The target is EP1-like glycoprotein 4 from Pentapetalae, possibly a single domain of it.

Target sequence: MGIKWVWGCFLPCLTLLVRAFHLVNGQDVYYPVANLSSSWPNNPYPHHYVDSDDRTVVMPILLRKTSTDASFVCGFYCNYDCNYYLFAVLMFPNSSNQTIRFPKVVWSANRNIPVQANATVQLTQGGDLILREVDGTVVWSTNTPGKSVVGLNLTETGNLVLFDSNDASVWQSFDHPTDNLVPE

Starting minibinder: ELYKVRLADGSPIWIEFKGGMAYIYEADDDDDDELSDDDALFVKLPESQGRKLLKAFKKNGSVTKVR

Computed backbone of the complex, before any changes:
């Protein structure tokens, strides 16, 4: 039992080991929940979804599989012109092979200020969720430092939620629509 | 009940509520104001989930009720 430990738990957590083993056959493991002090760069890794027909790229951060027809992914997204990305929640049809196909943007943080590759999303130790450009400029933030946040959850309904130790919502994407109105 | 929705990236969809379900269809960029038999079903959801999504979309002003 020699699985070690960059992308699986070194710890003897049987549940995580079983899940990592079953999911690792050809796919990265993504979770629906993240802890504080997490950071995710928008890198062109080989483990992101790319559709050559319409040039869609998804760089997953959180993935919520559901028992309904739709699952949700939170991450970096572009369509056609992948010089610029949204940090977004995307809806996609469930499939048996866990591929992200035909994603539809249900919410985004930065519609009018898209970011480049190597931009970052950070969930700070203080409980703030921050989108930064490659030069370190803050593009968007939940402005939740010191508000008792303990984690980030992507729910089965596609809601992106910062929660406290009582599982109460501190911030949720459903309360904060895409940051500008669509023209026309 | 039928709604046309512009998603955050500008893409259009239909959301139809019937029979306790929300049916989400892909729409063309054309200003076609009718859901047709040719429109591709994307997903179907329980009505309560569809209503939560629609409420979130309405906060953007990106939703048009068609029927």
């Amino acid at each position: 039992m020699g699985i070690k430990w960059v992308w699986g738990c070194f710890l003897p957590c049987l549940t995580l080991l079983v899940r990592a083993f079953h999911l690792v056959n050809g796919q990265d493991v993504y979770y629906p929940v993240a802890n504080l002090s997490s950071s995710w760069p928008n890198n062109p890794y080989p483990h992101h979804y790319v559709d050559s027909d319409d040039r869609t790229v998804v760089m997953p951060i959180l993935l919520r599989k559901t028992s309904t027809d739709a699952s949700f992914v939170c991450g970096f997204y572009c369509n056609y012109d992948c010089n610029y990305y949204l940090f977004a929640v995307l809806m996609f049809p469930n499939s048996s092979n866990q591929t992200i196909r035909f994603p539809k943007v249900v919410w985004s943080a930065n519609r009018n200020i898209p970011v480049q590759a190597n931009a970052t999303v950070q969930l700070t130790q203080g409980g703030d969720l921050i989108l930064r450009e490659v030069d370190g400029t803050v593009v968007w933030s939940t402005n939740t430092p010191g508000k008792s946040v303990v984690g980030l959850n992507l729910t089965e309904t596609g809601n992106l939620v910062l929660f406290d130790s009582n599982d109460a919502s501190v911030w949720q994407s459903f309360d904060h629509p895409t940051d500008n109105l669509v023209p026309e | 009940e039928l709604y046309k929705v512009r998603l955050a990236d500008g893409s259009p969809i239909w959301i139809e509520f019937k029979g306790g379900m929300a049916y989400i269809y892909e729409a063309d960029d054309d200003d076609d104001d009718e859901l047709s038999d040719d429109d591709a079903l994307f997903v179907k959801l329980p009505e309560s989930q569809g209503r939560k999504l629609l409420k979130a979309f309405k906060k953007n002003g990106s939703v048009t009720k068609v029927r």

All structures and binding outcomes here are computed, not measured.

## L7Y and N60L

Q: What do L7Y and N60L do to the starting binder?

A: Predicted binding is much weaker. Strand residue L7 rests against the target's K104, whereas tyrosine only grazes V105 and V106. On the helix, L60 reaches the target's W107 but cannot keep N60's hydrogen bond to the T178 backbone. The binder's A8 also loses contact, so the damage may extend beyond either substitution.

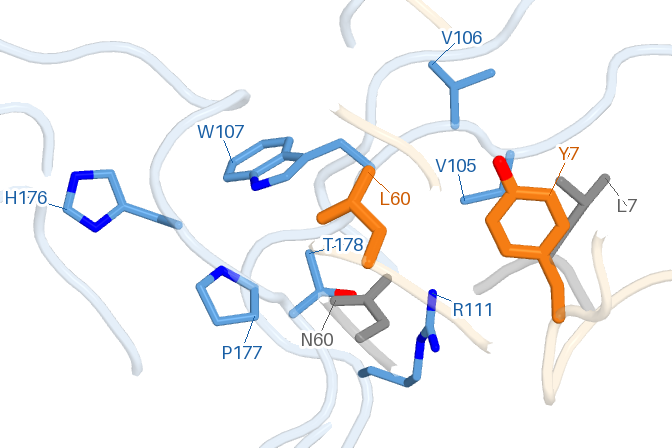
L7Y and N60L near target V105, V106, P177 and T178, with old side chains gray, new ones orange and target residues blue. Only one of the repeated predictions is pictured each time, with dashes for its possible hydrogen bonds; some don't hold up in repeat predictions, and the text doesn't count them.

## K52L and F57Y

Q: How does the helix respond to K52L and F57Y?

A: The variant is predicted to bind worse. L52 sits more firmly against the target's T157 than lysine does, and Y57 keeps phenylalanine's contact with V106. These contacts do not explain the decline.

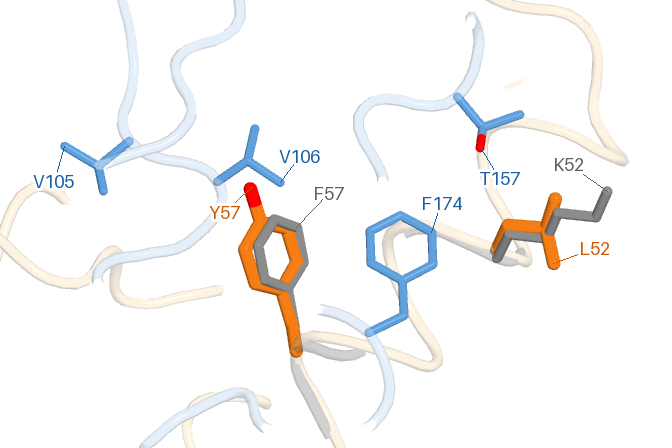
K52L and F57Y with target V106, T157 and F174.

## V43R and K59R

Q: What happens with arginines at V43R and K59R?

A: The calculation strongly disfavors them and finds no reliable binding arrangement. In the starting design, strand residue V43 nestles against the target's D69, A70 and P93, while K59 forms a salt bridge with D175. A long, charged side chain may fit poorly in valine's place, though the substitutions are not separated.

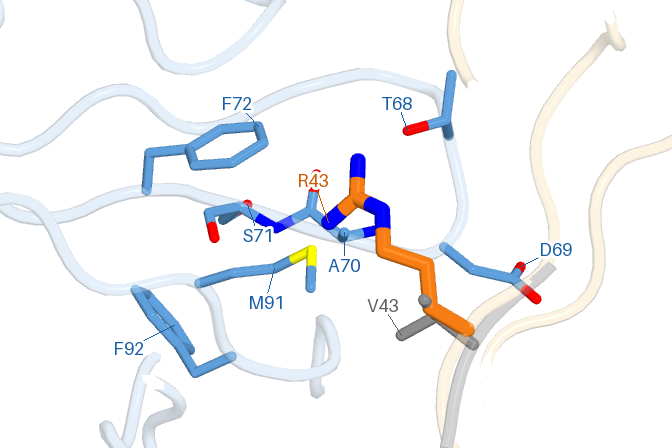
V43R overlaid on the starting pose, near target D69, A70 and M91.

## L7I and D9T

Q: How do L7I and D9T fare?

A: The modelled interaction gets much weaker. I7 contacts the target's V105 instead of K104, and in the adjoining loop T9 loses aspartate's hydrogen bond to Y77. Both replacements for L7 give up K104, suggesting that leucine's shape matters, although neither comes alone.

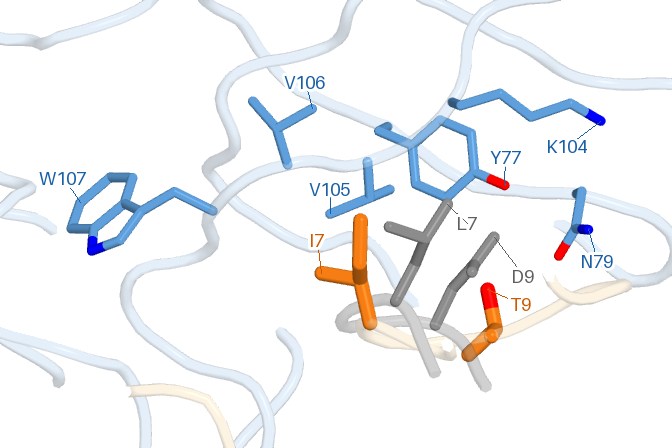
L7I and D9T beside target Y77, K104 and V105.

## A8I and A56Y

Q: What comes of enlarging two alanines with A8I and A56Y?

A: This variant outperforms the start in silico and becomes the current lead. Loop residue I8 keeps alanine's contacts with the target's V105 and T178, adds W107 and S108, and makes a backbone hydrogen bond to R111. On the helix, A56 touches only F174, while Y56 also reaches V106, W107 and P177 and hydrogen-bonds to the V106 backbone. Either or both probably help by covering more nonpolar surface.

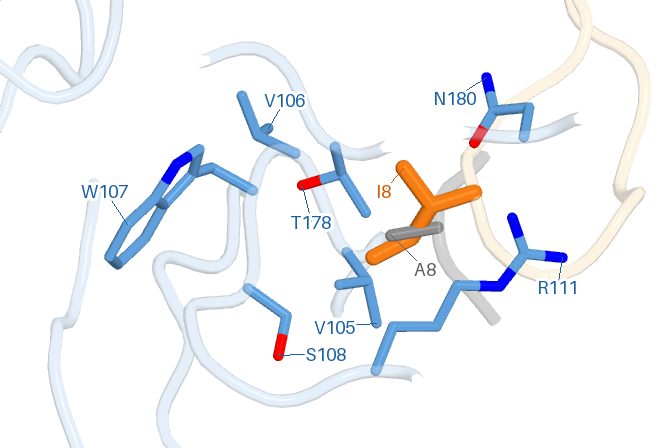
A8I among target V105, W107, S108, R111 and T178.

## R6K and E26Q

Q: With I8 and Y56 in place, what do R6K and E26Q change?

A: Predicted binding is weaker than for the current lead. Strand position 6 has no lasting target contact with either side chain. E26 forms a salt bridge with the target's K104, which neutral glutamine replaces with a hydrogen bond. The lost charge pairing is the likeliest cause.

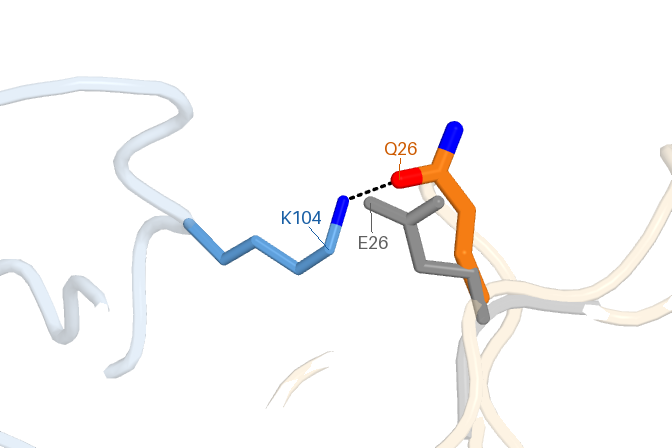
E26Q next to target K104.

## R6K and L53K

Q: What if R6K is paired with L53K?

A: The variant is predicted to bind far worse, and its placement becomes uncertain. Helix residue L53 lightly brushes the target's M91, V106, T157 and F174. Burying a charge in these mostly nonpolar surroundings is plausibly costly, though R6K could contribute.

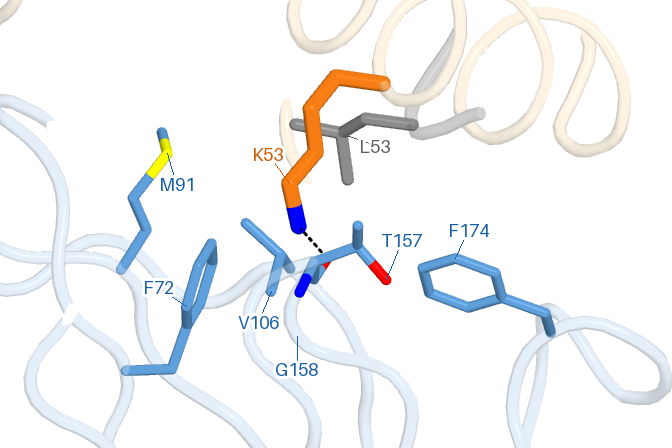
L53K with target M91, V106, T157 and F174.

## Y56F and T64K

Q: Do Y56F and T64K make a difference?

A: Predicted binding is about the same, and the current lead stays. F56 loses the hydrogen bond to the target's V106 but still lies against V106, W107, F174 and P177. Strand position 64 remains off the interface. The ring at 56 therefore seems to matter more than its hydroxyl.

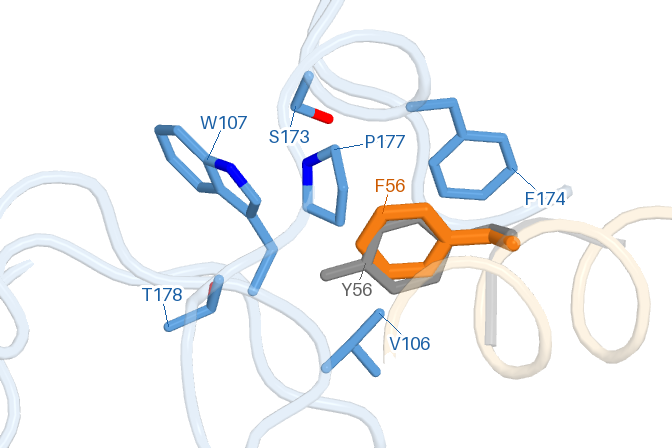
Y56F against target V106, W107, F174 and P177.

## N60Y and S62L

Q: What about N60Y and S62L, at the helix end and the following loop?

A: The calculation has no real preference, so neither is kept. Y60 trades the hydrogen bond to the target's T178 backbone for contact with P177, while L62 loses serine's faint touch on N180. The binder's D9 and I13 gain contacts, which may offset those losses.

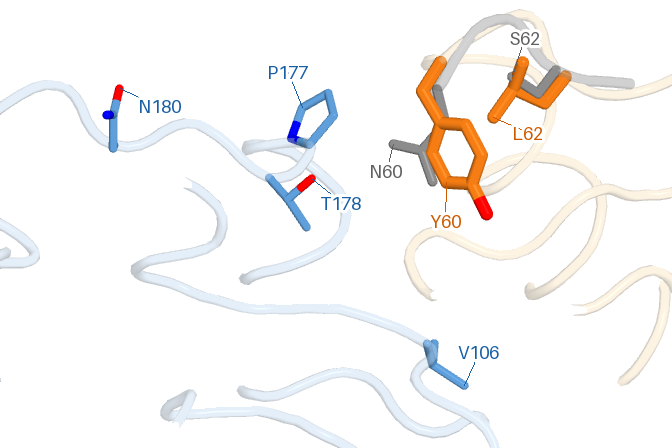
N60Y and S62L near target P177, T178 and N180.

## Q49K and F57N

Q: How do the helix substitutions Q49K and F57N perform?

A: They underperform by a wide margin in silico, leaving no dependable model of the complex. In the current lead, Q49 contacts the target's T157 and F57 just brushes V106. So small a contact explains little, but swapping phenylalanine for a small polar residue might unsettle the binder's own core.

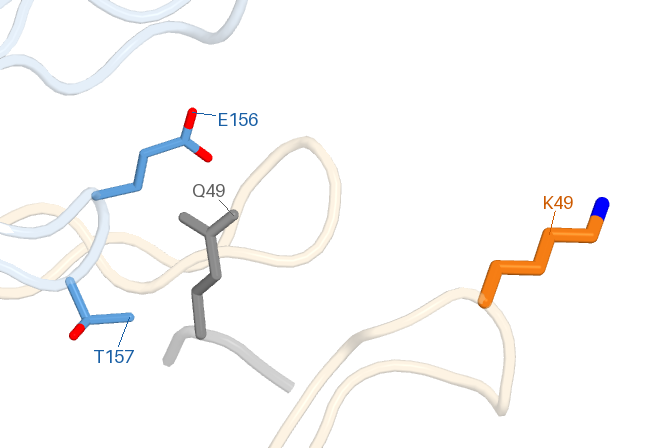
Q49K superimposed on the current lead's pose, beside target E156 and T157.

## K44R and L53F

Q: What is the effect of K44R with L53F?

A: The modelled interaction gets weaker. On the strand, R44 adds a salt bridge to lysine's contact with the target's D69, and F53 presses against F72, V106 and F174 where leucine sits loosely. However, the binder's I8, L45 and K52 lose contacts with T178, A70 and T157, respectively. The bulkier residues may shift the overall fit.

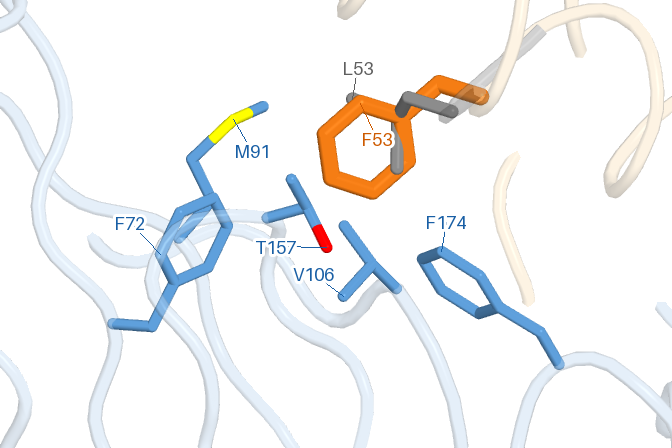
L53F facing target F72, V106 and F174.

## I8K and K59E

Q: Where do I8K and K59E take the design?

A: Predicted binding is far weaker. K8 gains hydrogen bonds to the target's backbone but gives up isoleucine's contacts with W107, S108 and T178. E59 loses the salt bridge to D175 and the hydrogen bond to the F174 backbone. Placing a negative charge near D175 may add repulsion.

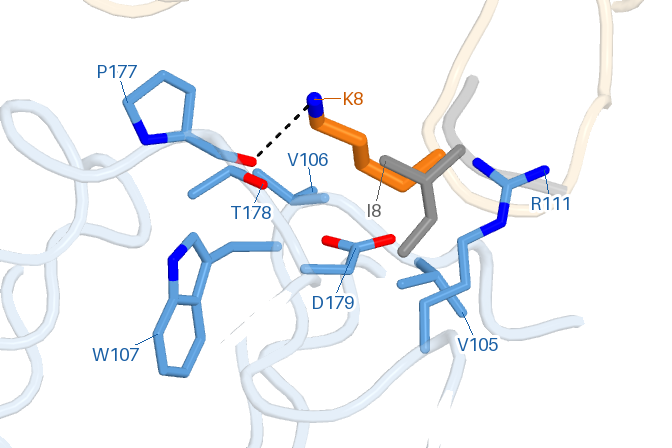
I8K near target V105, V106, R111 and P177.

## Q49E and K59I

Q: And Q49E together with K59I?

A: The variant performs about as well as the current lead in silico and is not carried forward. E49 still touches the target's T157. I59 keeps the P177 contact but loses both polar interactions, with F174 and D175. The salt bridge thus looks dispensable here, so its loss alone is unlikely to explain the previous result.

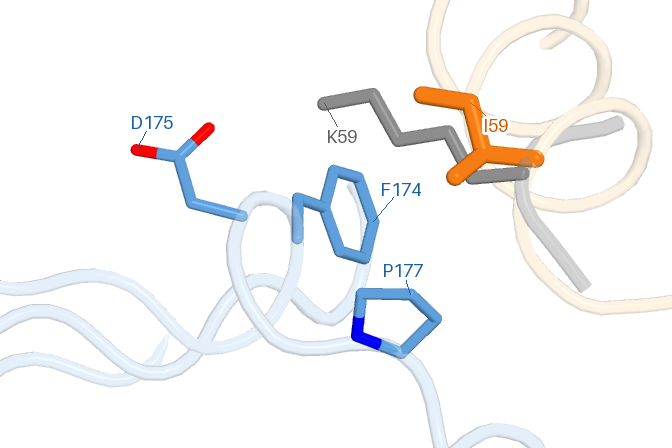
K59I beside target F174, D175 and P177.

## I8G and N60F

Q: What follows from I8G and N60F?

A: This pair is disfavored by the calculation. G8 retains the backbone hydrogen bond to the target's R111 but has no side chain to cover V105, W107, S108 and T178. F60 exchanges its hydrogen bond to T178 for contacts with P177 and D179. Since an earlier variant tolerates tyrosine at 60, the missing isoleucine is the stronger suspect.

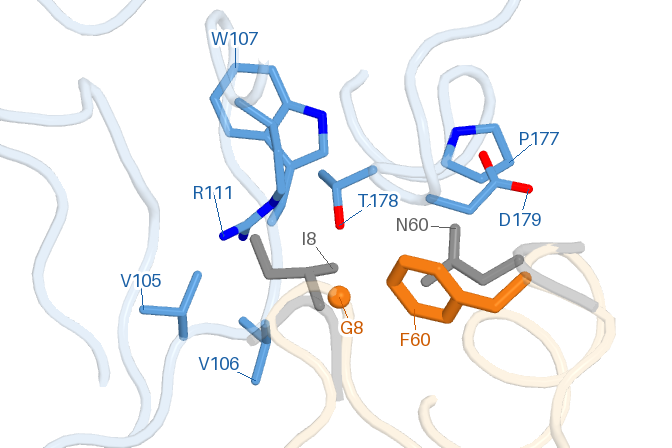
I8G and N60F with target V105, W107, R111 and P177.

## F42W and V43F

Q: How do larger strand residues, F42W and V43F, behave?

A: The variant is predicted to bind much worse. F42 spans the target's M91, F92, P93, F102 and K104, but tryptophan keeps only P93 and K104. F43 adds M91, while the binder's I24, L45 and K52 lose their contacts. The extra bulk probably disrupts a close fit.

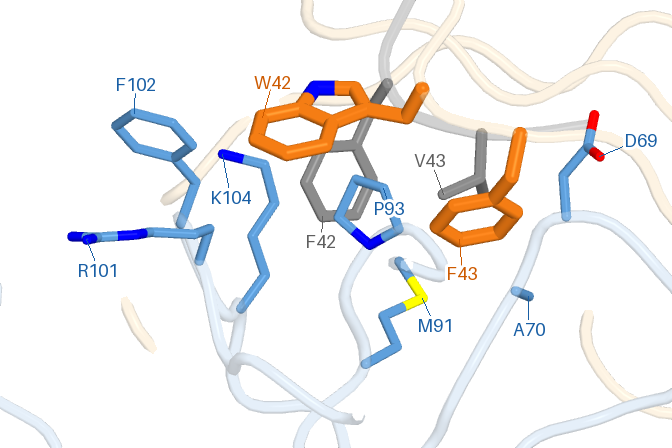
F42W and V43F near target A70, M91, P93, F102 and K104.

## W14F and P46E

Q: What do the strand substitutions W14F and P46E bring?

A: Predicted binding is stronger, and this variant becomes the current lead. Position 14 stays off the interface, E46 touches the target's T68 just as proline does, and the binder's V43 gains contact with M91. The contacts say little about why. Replacing proline frees a backbone NH and may let the strand settle, but W14F could also contribute.

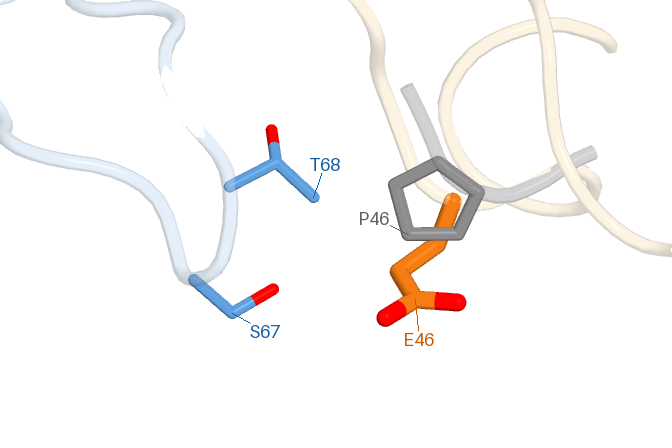
P46E alongside target S67 and T68.

## Q49N and G61L

Q: How do Q49N and G61L compare?

A: Predicted binding is essentially unchanged, so the current lead stands. The shorter N49 still reaches the target's T157, and loop position 61 stays clear of the target. Small gains and losses elsewhere appear to cancel.

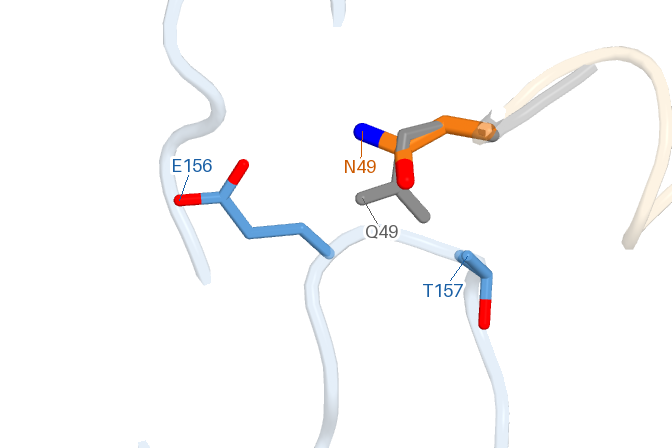
Q49N by target E156 and T157.

## The resulting design

The best design carries A8I, W14F, P46E and A56Y. It is predicted to bind far better than the start, with a confidently modelled interface.

Final sequence: ELYKVRLIDGSPIFIEFKGGMAYIYEADDDDDDELSDDDALFVKLEESQGRKLLKYFKKNGSVTKVR

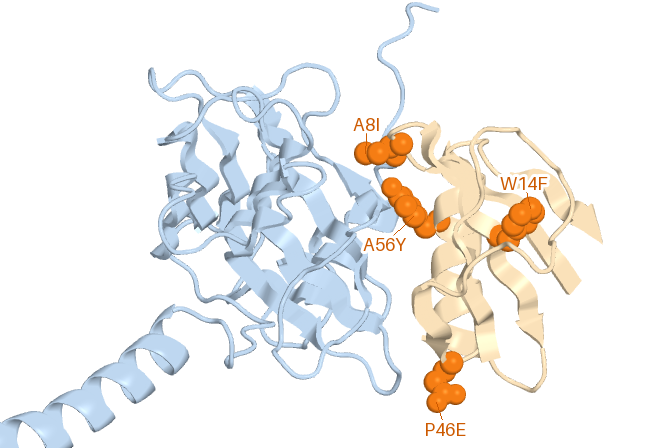
The whole complex, with the target pale blue, the binder pale orange and side chains that differ from the start as orange spheres.

## What this target wants

Because the substitutions come in pairs, these preferences are inferences. The predictions favor nonpolar coverage of the target's V105–W107 and F174–T178 region, with isoleucine at binder position 8 and an aromatic ring at 56. They also favor keeping F42 and V43 against the M91–P93 patch, L7 and acidic E26 beside K104, and L53 and F57 on the helix. Glutamate at 46 is favored in combination with F14.

Binder positions 49, 59 and 60 look more flexible: Q, E or N at 49, K or I at 59, and N or Y at 60 give similar predictions in the pairs tested. The calculations argue against extra bulk at 42, 43 and 53, a charge at 8, 43 or 53, glycine at 8, and an acid at 59 facing the target's D175. New local contacts are no guarantee of stronger predicted binding when they cost contacts elsewhere.